Reading a minibinder interface on Pseudovibrio acylphosphatase

A tryptophan on a helix is the most distinctive residue of this site on the Pseudovibrio acylphosphatase. Around it lie small polar and aliphatic side chains and several charged ones, mostly aspartates. The binder is an 88-residue miniprotein. The structures and binding outcomes here are all computational predictions, and none has been measured experimentally.

Target: MTSVRVMISGRVQGVGYRHWFQQTANSLRVSGWVRNLSDGRVEAEVSGEEDRVDALLDVAKDGPAFASVTAIERVGPAPVHEGPFKVAF

Starting binder: DEREEREEIRRELIRILRIAKILYRRTGDPEYKDIFSLLLYLYRKFLRGEGPYRYLTVLRILKEDLGESDDEDDDFDDFDFEPFFFDD

Modelled complex:
Amino acid sequence: MTSVRVMISGRVQGVGYRHWFQQTANSLRVSGWVRNLSDGRVEAEVSGEEDRVDALLDVAKDGPAFASVTAIERVGPAPVHEGPFKVAF
Amino acid sequence: DEREEREEIRRELIRILRIAKILYRRTGDPEYKDIFSLLLYLYRKFLRGEGPYRYLTVLRILKEDLGESDDEDDDFDDFDFEPFFFDD
């Protein structure tokens, strides 16, 4: 079980990234939330089995078709989340 | 052989896409719709020539979540997305 906070940089706002991230996280049974930051980055907290979290973050490097991710950084631990993945505001 | 391994992965992708669609149609469970969407996303990446090895862990996880059973006895329904064919 892994629970981490990540920062996602690039062209990641206004391109459907959060919705795609939520759908993908649910597909992999990863819980947590994702939100836009005012500086243009996307922030997420993700909780799940280690291989599922790793898989989510690996696929998230590509994102939806109009996104261009330049970095995903694990910036620290996060509280454990359960239940369906959420888009936060 | 890398070429043969890519073809095996392609066939497996198509098989589990079909399973996910069938399970969604039969149960209405949104988890299967989400799984189908991710599998389709990966398949489109695969068609663009992106390396299959990068996605093997994701594919294994999704296959396990679909039950990886031989319940494909009834794979008779018309398939959902772009005209993909099994070449057997």
């Amino acid at each position: 079980m892994t629970s981490v906070r990540v920062m996602i940089s690039g062209r990641v706002q206004g391109v459907g990234y959060r919705h795609w991230f939520q759908q993908t996280a649910n597909s992999l049974r990863v819980s947590g939330w994702v939100r836009n930051l005012s500086d243009g980055r996307v922030e997420a907290e993700v909780s799940g089995e280690e291989d599922r979290v790793d898989a989510l973050l690996d696929v998230a490097k590509d994102g939806p078709a109009f996104a261009s991710v330049t970095a995903i950084e694990r910036v620290g631990p996060a509280p454990v989340h359960e239940g369906p993945f959420k888009v936060a505001f | 052989d890398e070429r043969e391994e890519r073809e095996e992965i392609r066939r497996e992708l198509i098989r589990i896409l079909r399973i996910a669609k069938i399970l969604y149609r039969r149960t209405g469970d949104p988890e299967y719709k989400d799984i189908f969407s991710l599998l389709l996303y990966l398949y489109r990446k695969f068609l663009r020539g992106e390396g299959p090895y990068r996605y093997l862990t994701v594919l294994r996880i999704l296959k396990e979540d679909l039950g990886e059973s031989d319940d494909e006895d009834d794979d008779f329904d018309d398939f959902d997305f772009e005209p993909f064919f099994f070449d057997d």

The binder meets the target mainly through its second and third helices. Each candidate is made from the best design so far, which I call the parent, and compared with it.

Per the model, D34E/L38I probably impairs recognition of the target severely. In the parent's second helix, Asp34 touches target Gln23 and Ser27, hydrogen bonding to the latter through the backbone, while Leu38 rests against target Thr24, Ser27 and Leu28. Both edits look conservative, but glutamate is longer and isoleucine branches closer to the backbone. The candidate has no reliable placement, so neither edit can be singled out.

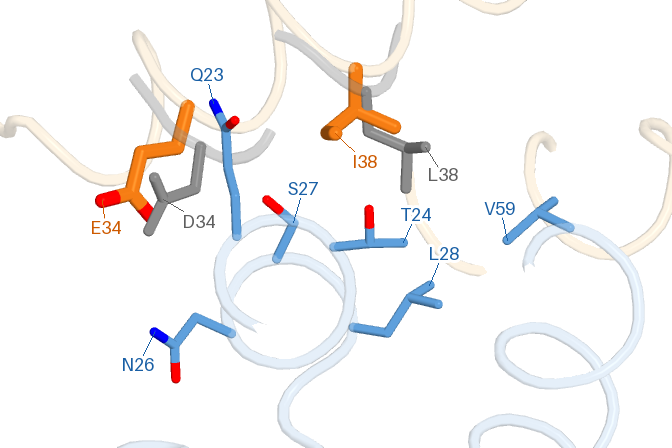
L38I and D34E near target Gln23, Thr24, Ser27 and Leu28, with old side chains gray, new ones orange and target residues blue. Dashes in these pictures mark polar contacts in a single prediction; the description keeps to bonds found in a majority of the models.

Built from the same parent, L38Y/R54K/I61V is predicted to be a much weaker binder. Tyrosine may be too bulky for Leu38's spot. On the third helix, Arg54 forms salt bridges with target Asp58 and Asp62 and hydrogen bonds to the Asp58 backbone, a network lysine is less equipped to make. Valine shortens Ile61, which lies against target Asp51 and Arg52. With no trustworthy complex, these remain guesses.

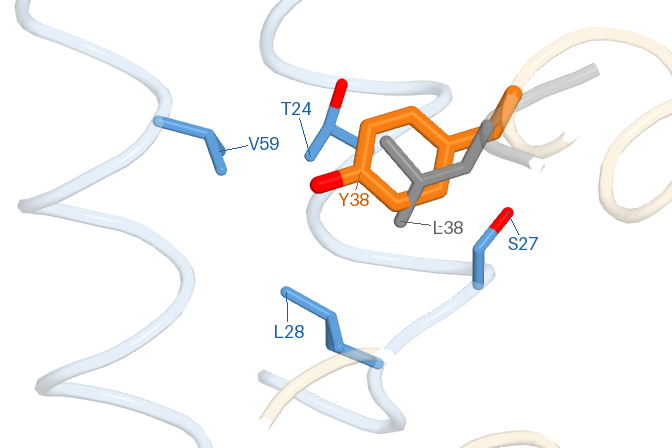
L38Y beside target Thr24, Ser27, Leu28 and Val59.

With E31D/L38V, predicted binding goes sharply downward. Both side chains get shorter, so binder position 31 might fall short of its salt bridge to target Arg29, and position 38 might no longer span Thr24 to Leu28 on the target. The model cannot settle on a pose.

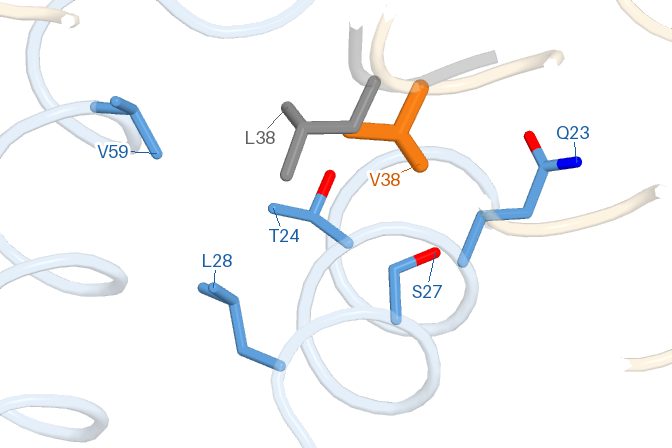
L38V facing target Thr24, Ser27 and Leu28.

For E50H/R54N/D65L, the computed verdict is strongly destabilizing for binding. The binder's loop residue Glu50 sits near target Asp62, so removing that like charge sounds helpful. But the other edits give up Arg54's salt bridges and those from Asp65, on the third helix, to target Arg29 and Arg52. Losing both charged anchors could explain why no dependable complex emerges.

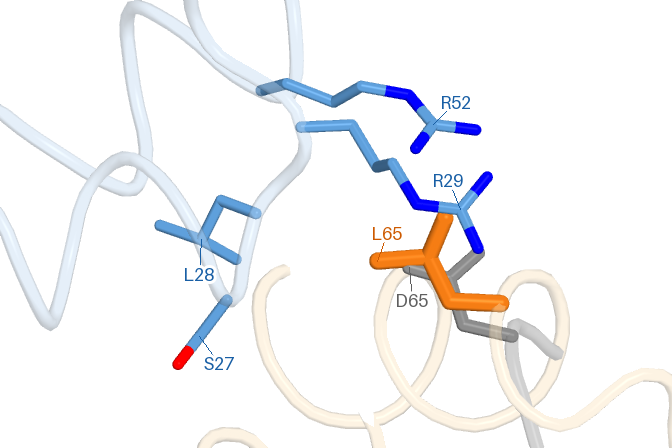
D65L next to target Arg29 and Arg52.

In terms of predicted binding, D34K/K45E presumably makes the binder far inferior to the parent. Both edits reverse a charge on the second helix. Lys45 lies against target Asp62, where a glutamate would likely be repelled, and position 34 gets a long cation beside target Ser27. The placement is too uncertain to separate the two.

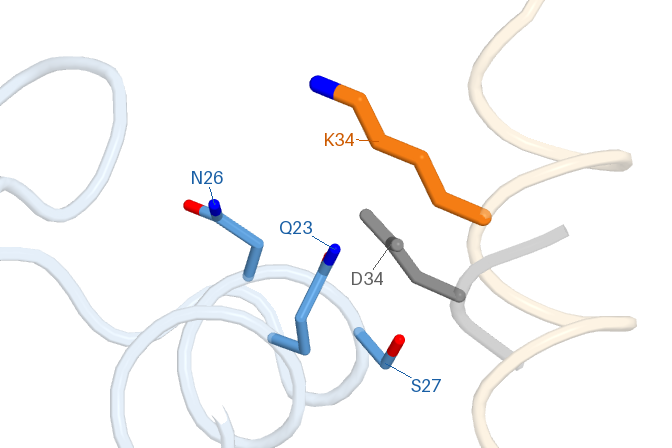
D34K alongside target Gln23, Asn26 and Ser27.

After D34S/I61A/D65N, the binder's modeled hold is much looser. Serine and alanine offer less surface than Asp34 and Ile61, and asparagine keeps Asp65's shape without the charge that attracts target Arg29 and Arg52. These losses may add up, though there is no credible pose to inspect.

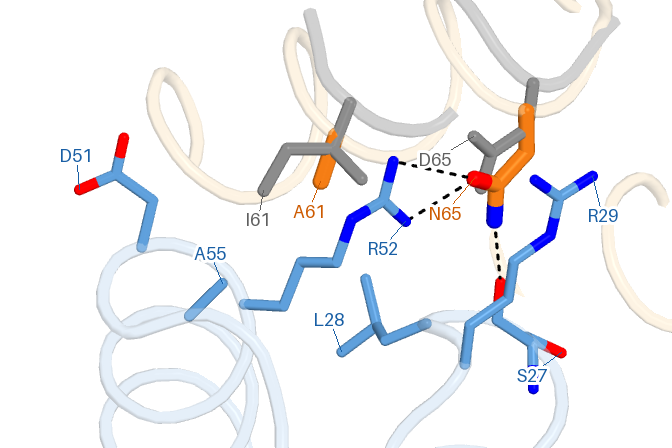
D65N and I61A near target Arg29, Asp51, Arg52 and Ala55.

S37N/K45D/R54W probably does heavy damage to recognition, according to the model. Ser37, on the second helix, only grazes target Gln23. The other edits remove positive charges facing target Asp58 and Asp62 and add a negative one, a poor match for an acidic patch. Again the binding geometry is unresolved.

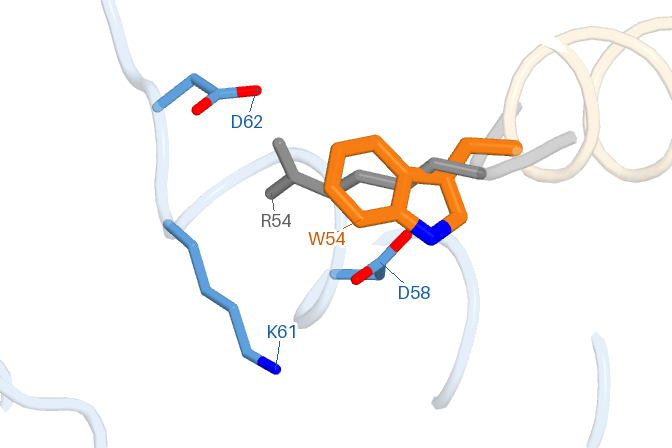
R54W, with the variant laid onto the parent's pose, near target Asp58, Lys61 and Asp62.

The E31Y/R54E/R60Q variant is expected to bind more weakly than the parent. Tyr31 touches target Ser27 and Arg29, with a hydrogen bond to Arg29 replacing the salt bridge. Binder Glu54 puts a negative charge near target Asp62, and Gln60 on the third helix drops Arg60's salt bridge to target Asp51. Binder Asp65 also loses Arg29. Poorer charge pairing is a plausible cause, and the starting design remains the parent.

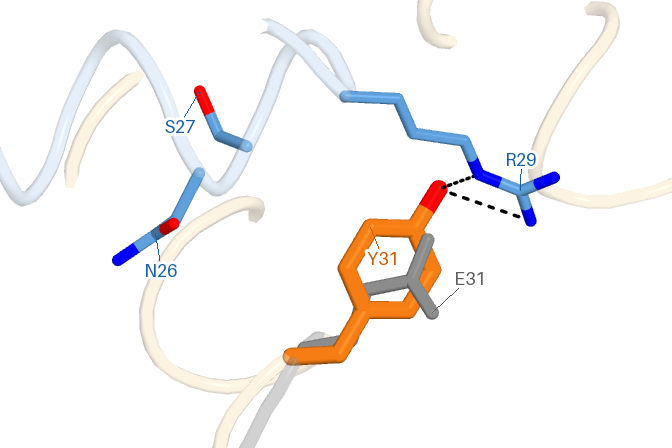
E31Y beside target Asn26, Ser27 and Arg29.

With E31Q/Y41W/E64R, predicted binding moves upward. Gln31 trades the salt bridge to target Arg29 for hydrogen bonds to the backbone of target Asn26 and Ser27. Trp41, on the second helix, keeps the tyrosine's contacts with target Trp20, Val59 and Gly63, including the hydrogen bond to the Gly63 backbone, and its larger ring also reaches Asp62. On the third helix, Glu64 had no steady partner, whereas Arg64 pairs with target Asp51, despite sitting near target Arg52. Any of these could contribute, and all three carry forward in the new parent.

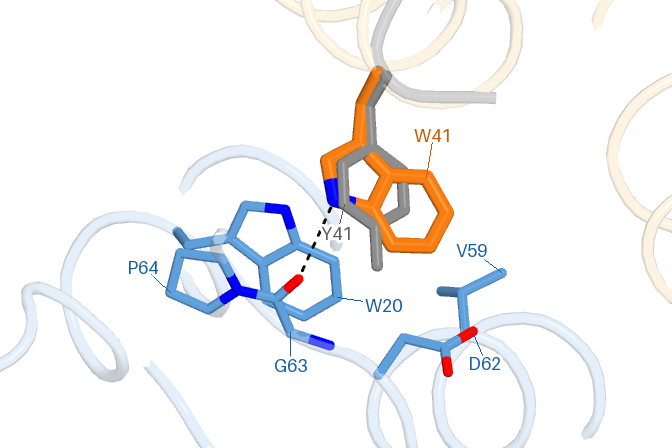
Y41W among target Trp20, Val59, Asp62 and Gly63.

The model's verdict on I35H/D65W is heavily destabilizing for binding. Ile35, on the second helix, touches target Ser27, and histidine changes both its shape and polarity. Tryptophan cannot reproduce Asp65's salt bridges to target Arg29 and Arg52. No convincing pose is available to show which matters more.

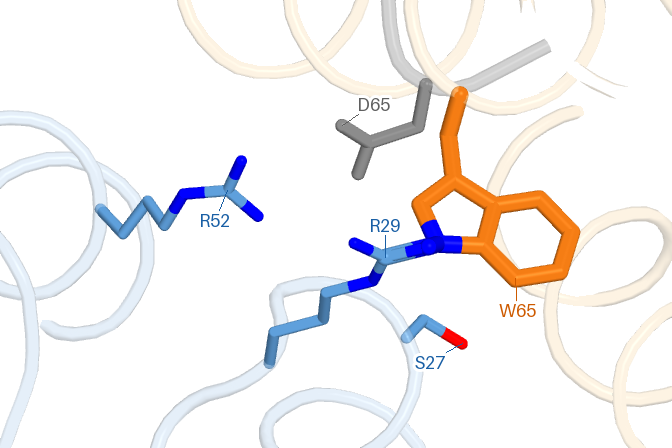
D65W near target Ser27, Arg29 and Arg52.

W41F/R54H presumably leaves the binder inferior to the parent in modeled binding. Phe41 still meets target Trp20, Val59 and Gly63, but misses Asp62 and the hydrogen bond to Gly63. Tyrosine and tryptophan each have a donor on the ring, which phenylalanine lacks. Binder His54 merely brushes target Asp58, without Arg54's salt bridges. Farther along, Gln31 loses its hydrogen bonds and Ile35 leaves target Ser27, so the disturbance seems to spread.

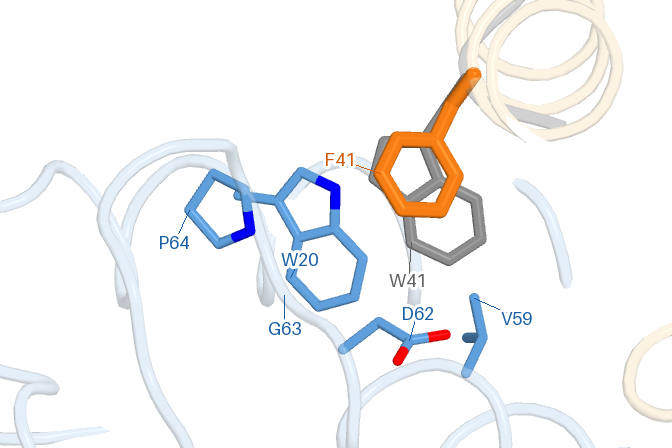
W41F against target Trp20, Val59, Asp62 and Gly63.

Q31G/Y55H/D65N gives a looser predicted hold. Gly31 has no side chain to bond with the target backbone. His55, on the third helix, retains the tyrosine's contact with target Val59 and hydrogen bond to Asp62, and adds a bond to Asp58. Asn65 hydrogen bonds with target Ser27, Arg29 and Arg52 but forms no salt bridges. Binder Lys45 even gains a salt bridge to target Asp62. Apparently these gains do not cover the losses at binder positions 31 and 65.

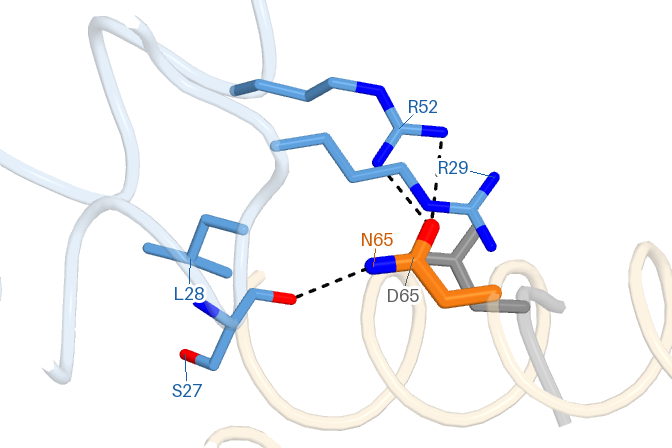
D65N among target Ser27, Leu28, Arg29 and Arg52.

Per the model, D34L/Y55F probably enhances recognition of the target. Leu34 lies against target Asn26 and Ser27, as Asp34 does in the parent, and the backbone hydrogen bond to Ser27 seen in the starting design returns. Leucine may cover this uncharged surface without the cost of burying a carboxylate. Phe55 gives up the tyrosine's contacts with target Val59 and Asp62, so those look dispensable. Elsewhere, binder Gln31 gains contact with target Arg29, while Ile35 leaves Ser27 and Glu50 comes close to Asp62. The credit cannot be divided, and both edits join the parent.

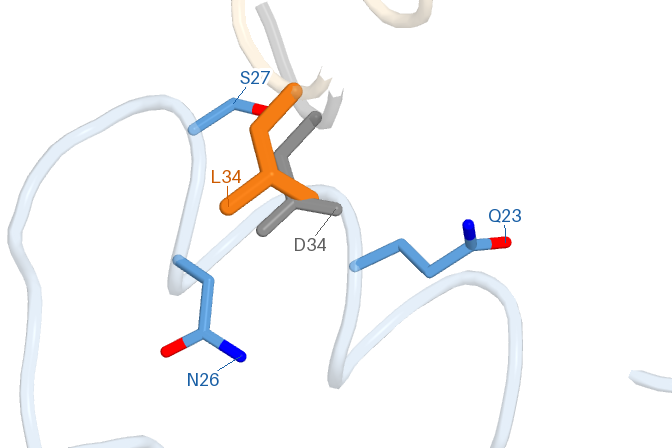
D34L beside target Gln23, Asn26 and Ser27.

Made from that parent, Q31R/L34T/L62H is expected to be a far weaker binder. Arg31 only skims target Asn26 and loses Gln31's hydrogen bonds. Thr34 touches target Gln23 instead of Asn26 and Ser27. His62, on the third helix, makes fuller contact with Ser27 than Leu62 does, but binder Leu38 loses Ser27 and Leu28, and Trp41 loses target Val59. The second helix seems to be less well seated.

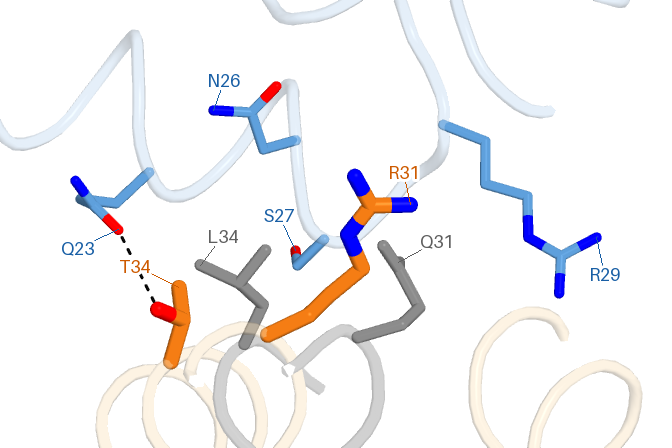
L34T and Q31R near target Gln23, Asn26, Ser27 and Arg29.

For E8R/I61V, predicted binding moves neither up nor down to any clear degree. Position 8, on the binder's first helix, has no steady target contact with either side chain. Val61 keeps Ile61's contacts with target Asp51 and Arg52 and adds Leu28, while binder Thr57 and Val58 pick up target Ala55 and Val59, respectively. Valine appears sufficient here, but the parent stays.

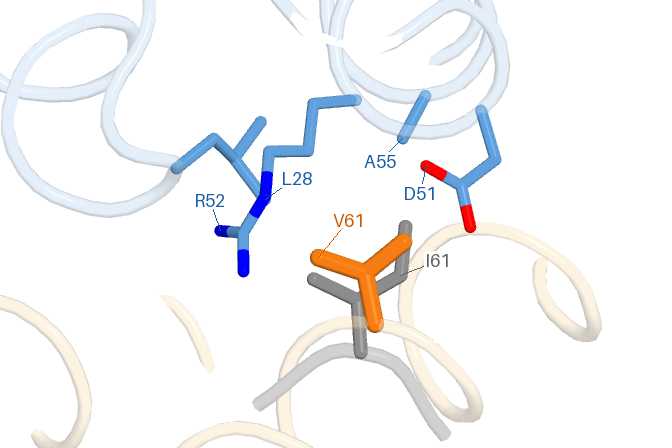
I61V near target Leu28, Asp51, Arg52 and Ala55.

E50R/T57R is computed to be about neutral for binding. Arg50 removes the like charge near target Asp62 without finding a partner. Arg57, on the third helix, forms salt bridges with target Asp54 and Asp58, where threonine had no steady contact. However, binder Arg54 loses its bridge to Asp58, and Asp65 loses its bridge to target Arg29. Gains and losses may cancel, and neither edit is kept.

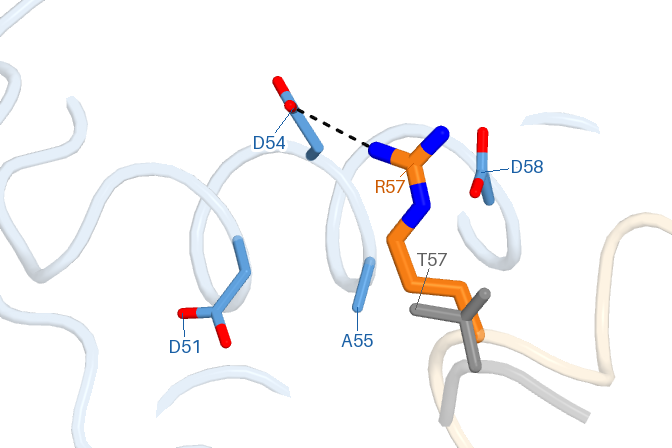
T57R facing target Asp51, Asp54, Ala55 and Asp58.

In terms of predicted binding, V58A/I61V/F86E presumably puts the binder on par with the parent. Ala58 makes only glancing contact with target Ala55, where Val58 rests, and Val61 again reaches target Leu28. Position 86, in the binder's tail, has no lasting contact either way. Binder Arg54 lets go of target Asp58, while Phe55 gains target Val59 and Asp62. This part of the third helix seems to tolerate trimming, and the parent is unchanged.

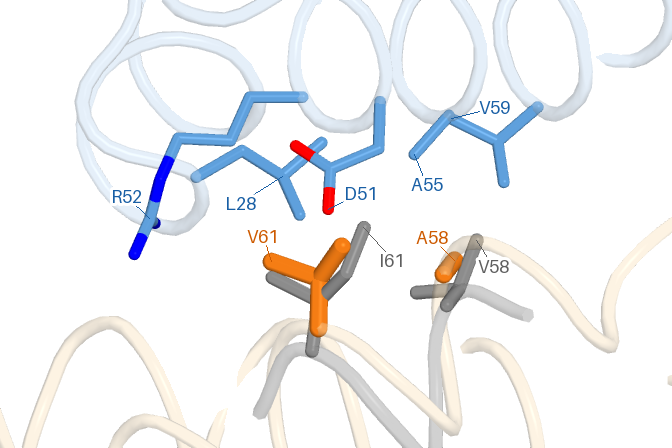
I61V and V58A near target Leu28, Arg52, Ala55 and Val59.

L38A/L62H/K63R loosens the predicted hold greatly. Ala38 retains just a faint touch on target Ser27, losing Thr24 and Leu28. Binder His62 meets Ser27 and Leu28, and position 63 stays off the target. Both Leu34 and Trp41 lose their hydrogen bonds to the target. A gap under the second helix would explain this, although L62H could share the blame.

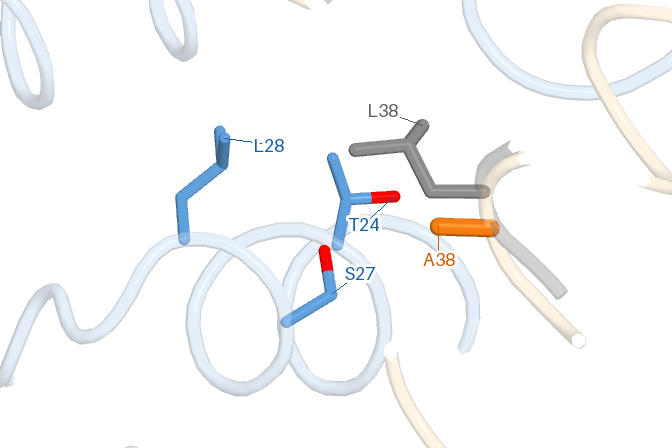
L38A opposite target Thr24, Ser27 and Leu28.

According to the model, L38V/I61V probably impairs recognition. Val38 still touches target Thr24 and Ser27 but no longer reaches Leu28, which binder Val58 and Val61 now contact. Leu34 loses its backbone hydrogen bond, and binder Arg54 loses its bonds to target Asp58. Since I61V appears in two neutral candidates from this parent, L38V is the likely cause, suggesting that leucine's reach matters.

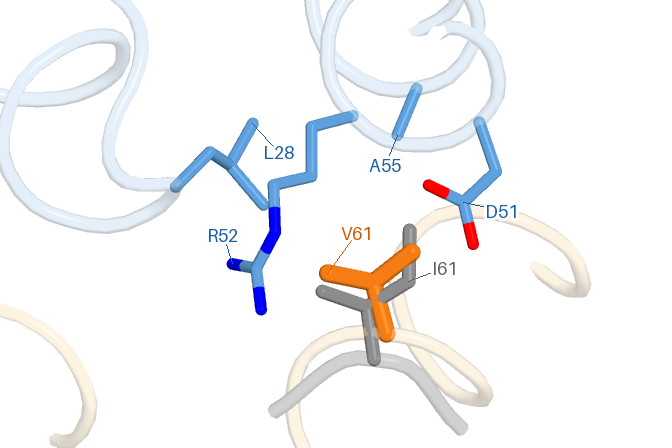
I61V beside target Leu28, Asp51, Arg52 and Ala55.

The best design overall carries E31Q/D34L/Y41W/Y55F/E64R. It is predicted to bind far better than the start, and its interface is modeled with confidence.

Final binder: DEREEREEIRRELIRILRIAKILYRRTGDPQYKLIFSLLLWLYRKFLRGEGPYRFLTVLRILKRDLGESDDEDDDFDDFDFEPFFFDD

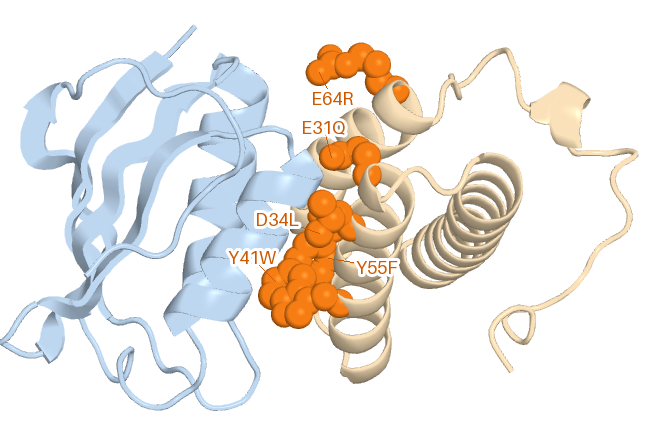
The final complex, with the target pale blue, the binder pale orange and side chains that differ from the start as orange spheres.

On the binder's second helix, the predictions favor leucine at 38 across target Thr24, Ser27 and Leu28, since every candidate replacing it loses ground. They also favor a large aromatic with a hydrogen bond donor at 41, beside target Trp20 and Gly63, and glutamine at 31 and leucine at 34 against target Asn26 and Ser27. Those last three choices arrive alongside other edits, so their individual value is uncertain.

Around that core, the predictions favor complementary charge: binder Lys45 and Arg54 toward target Asp62, with Arg54 also reaching Asp58; Arg64 toward target Glu49 and Asp51; and Asp65 toward target Arg29 and Arg52. Small aliphatic side chains appear adequate at binder positions 58 and 61. The predictions argue against reshaping Leu38, putting acids at binder positions 45 or 54, removing Asp65's charge, or assuming that an extra salt bridge will improve predicted binding.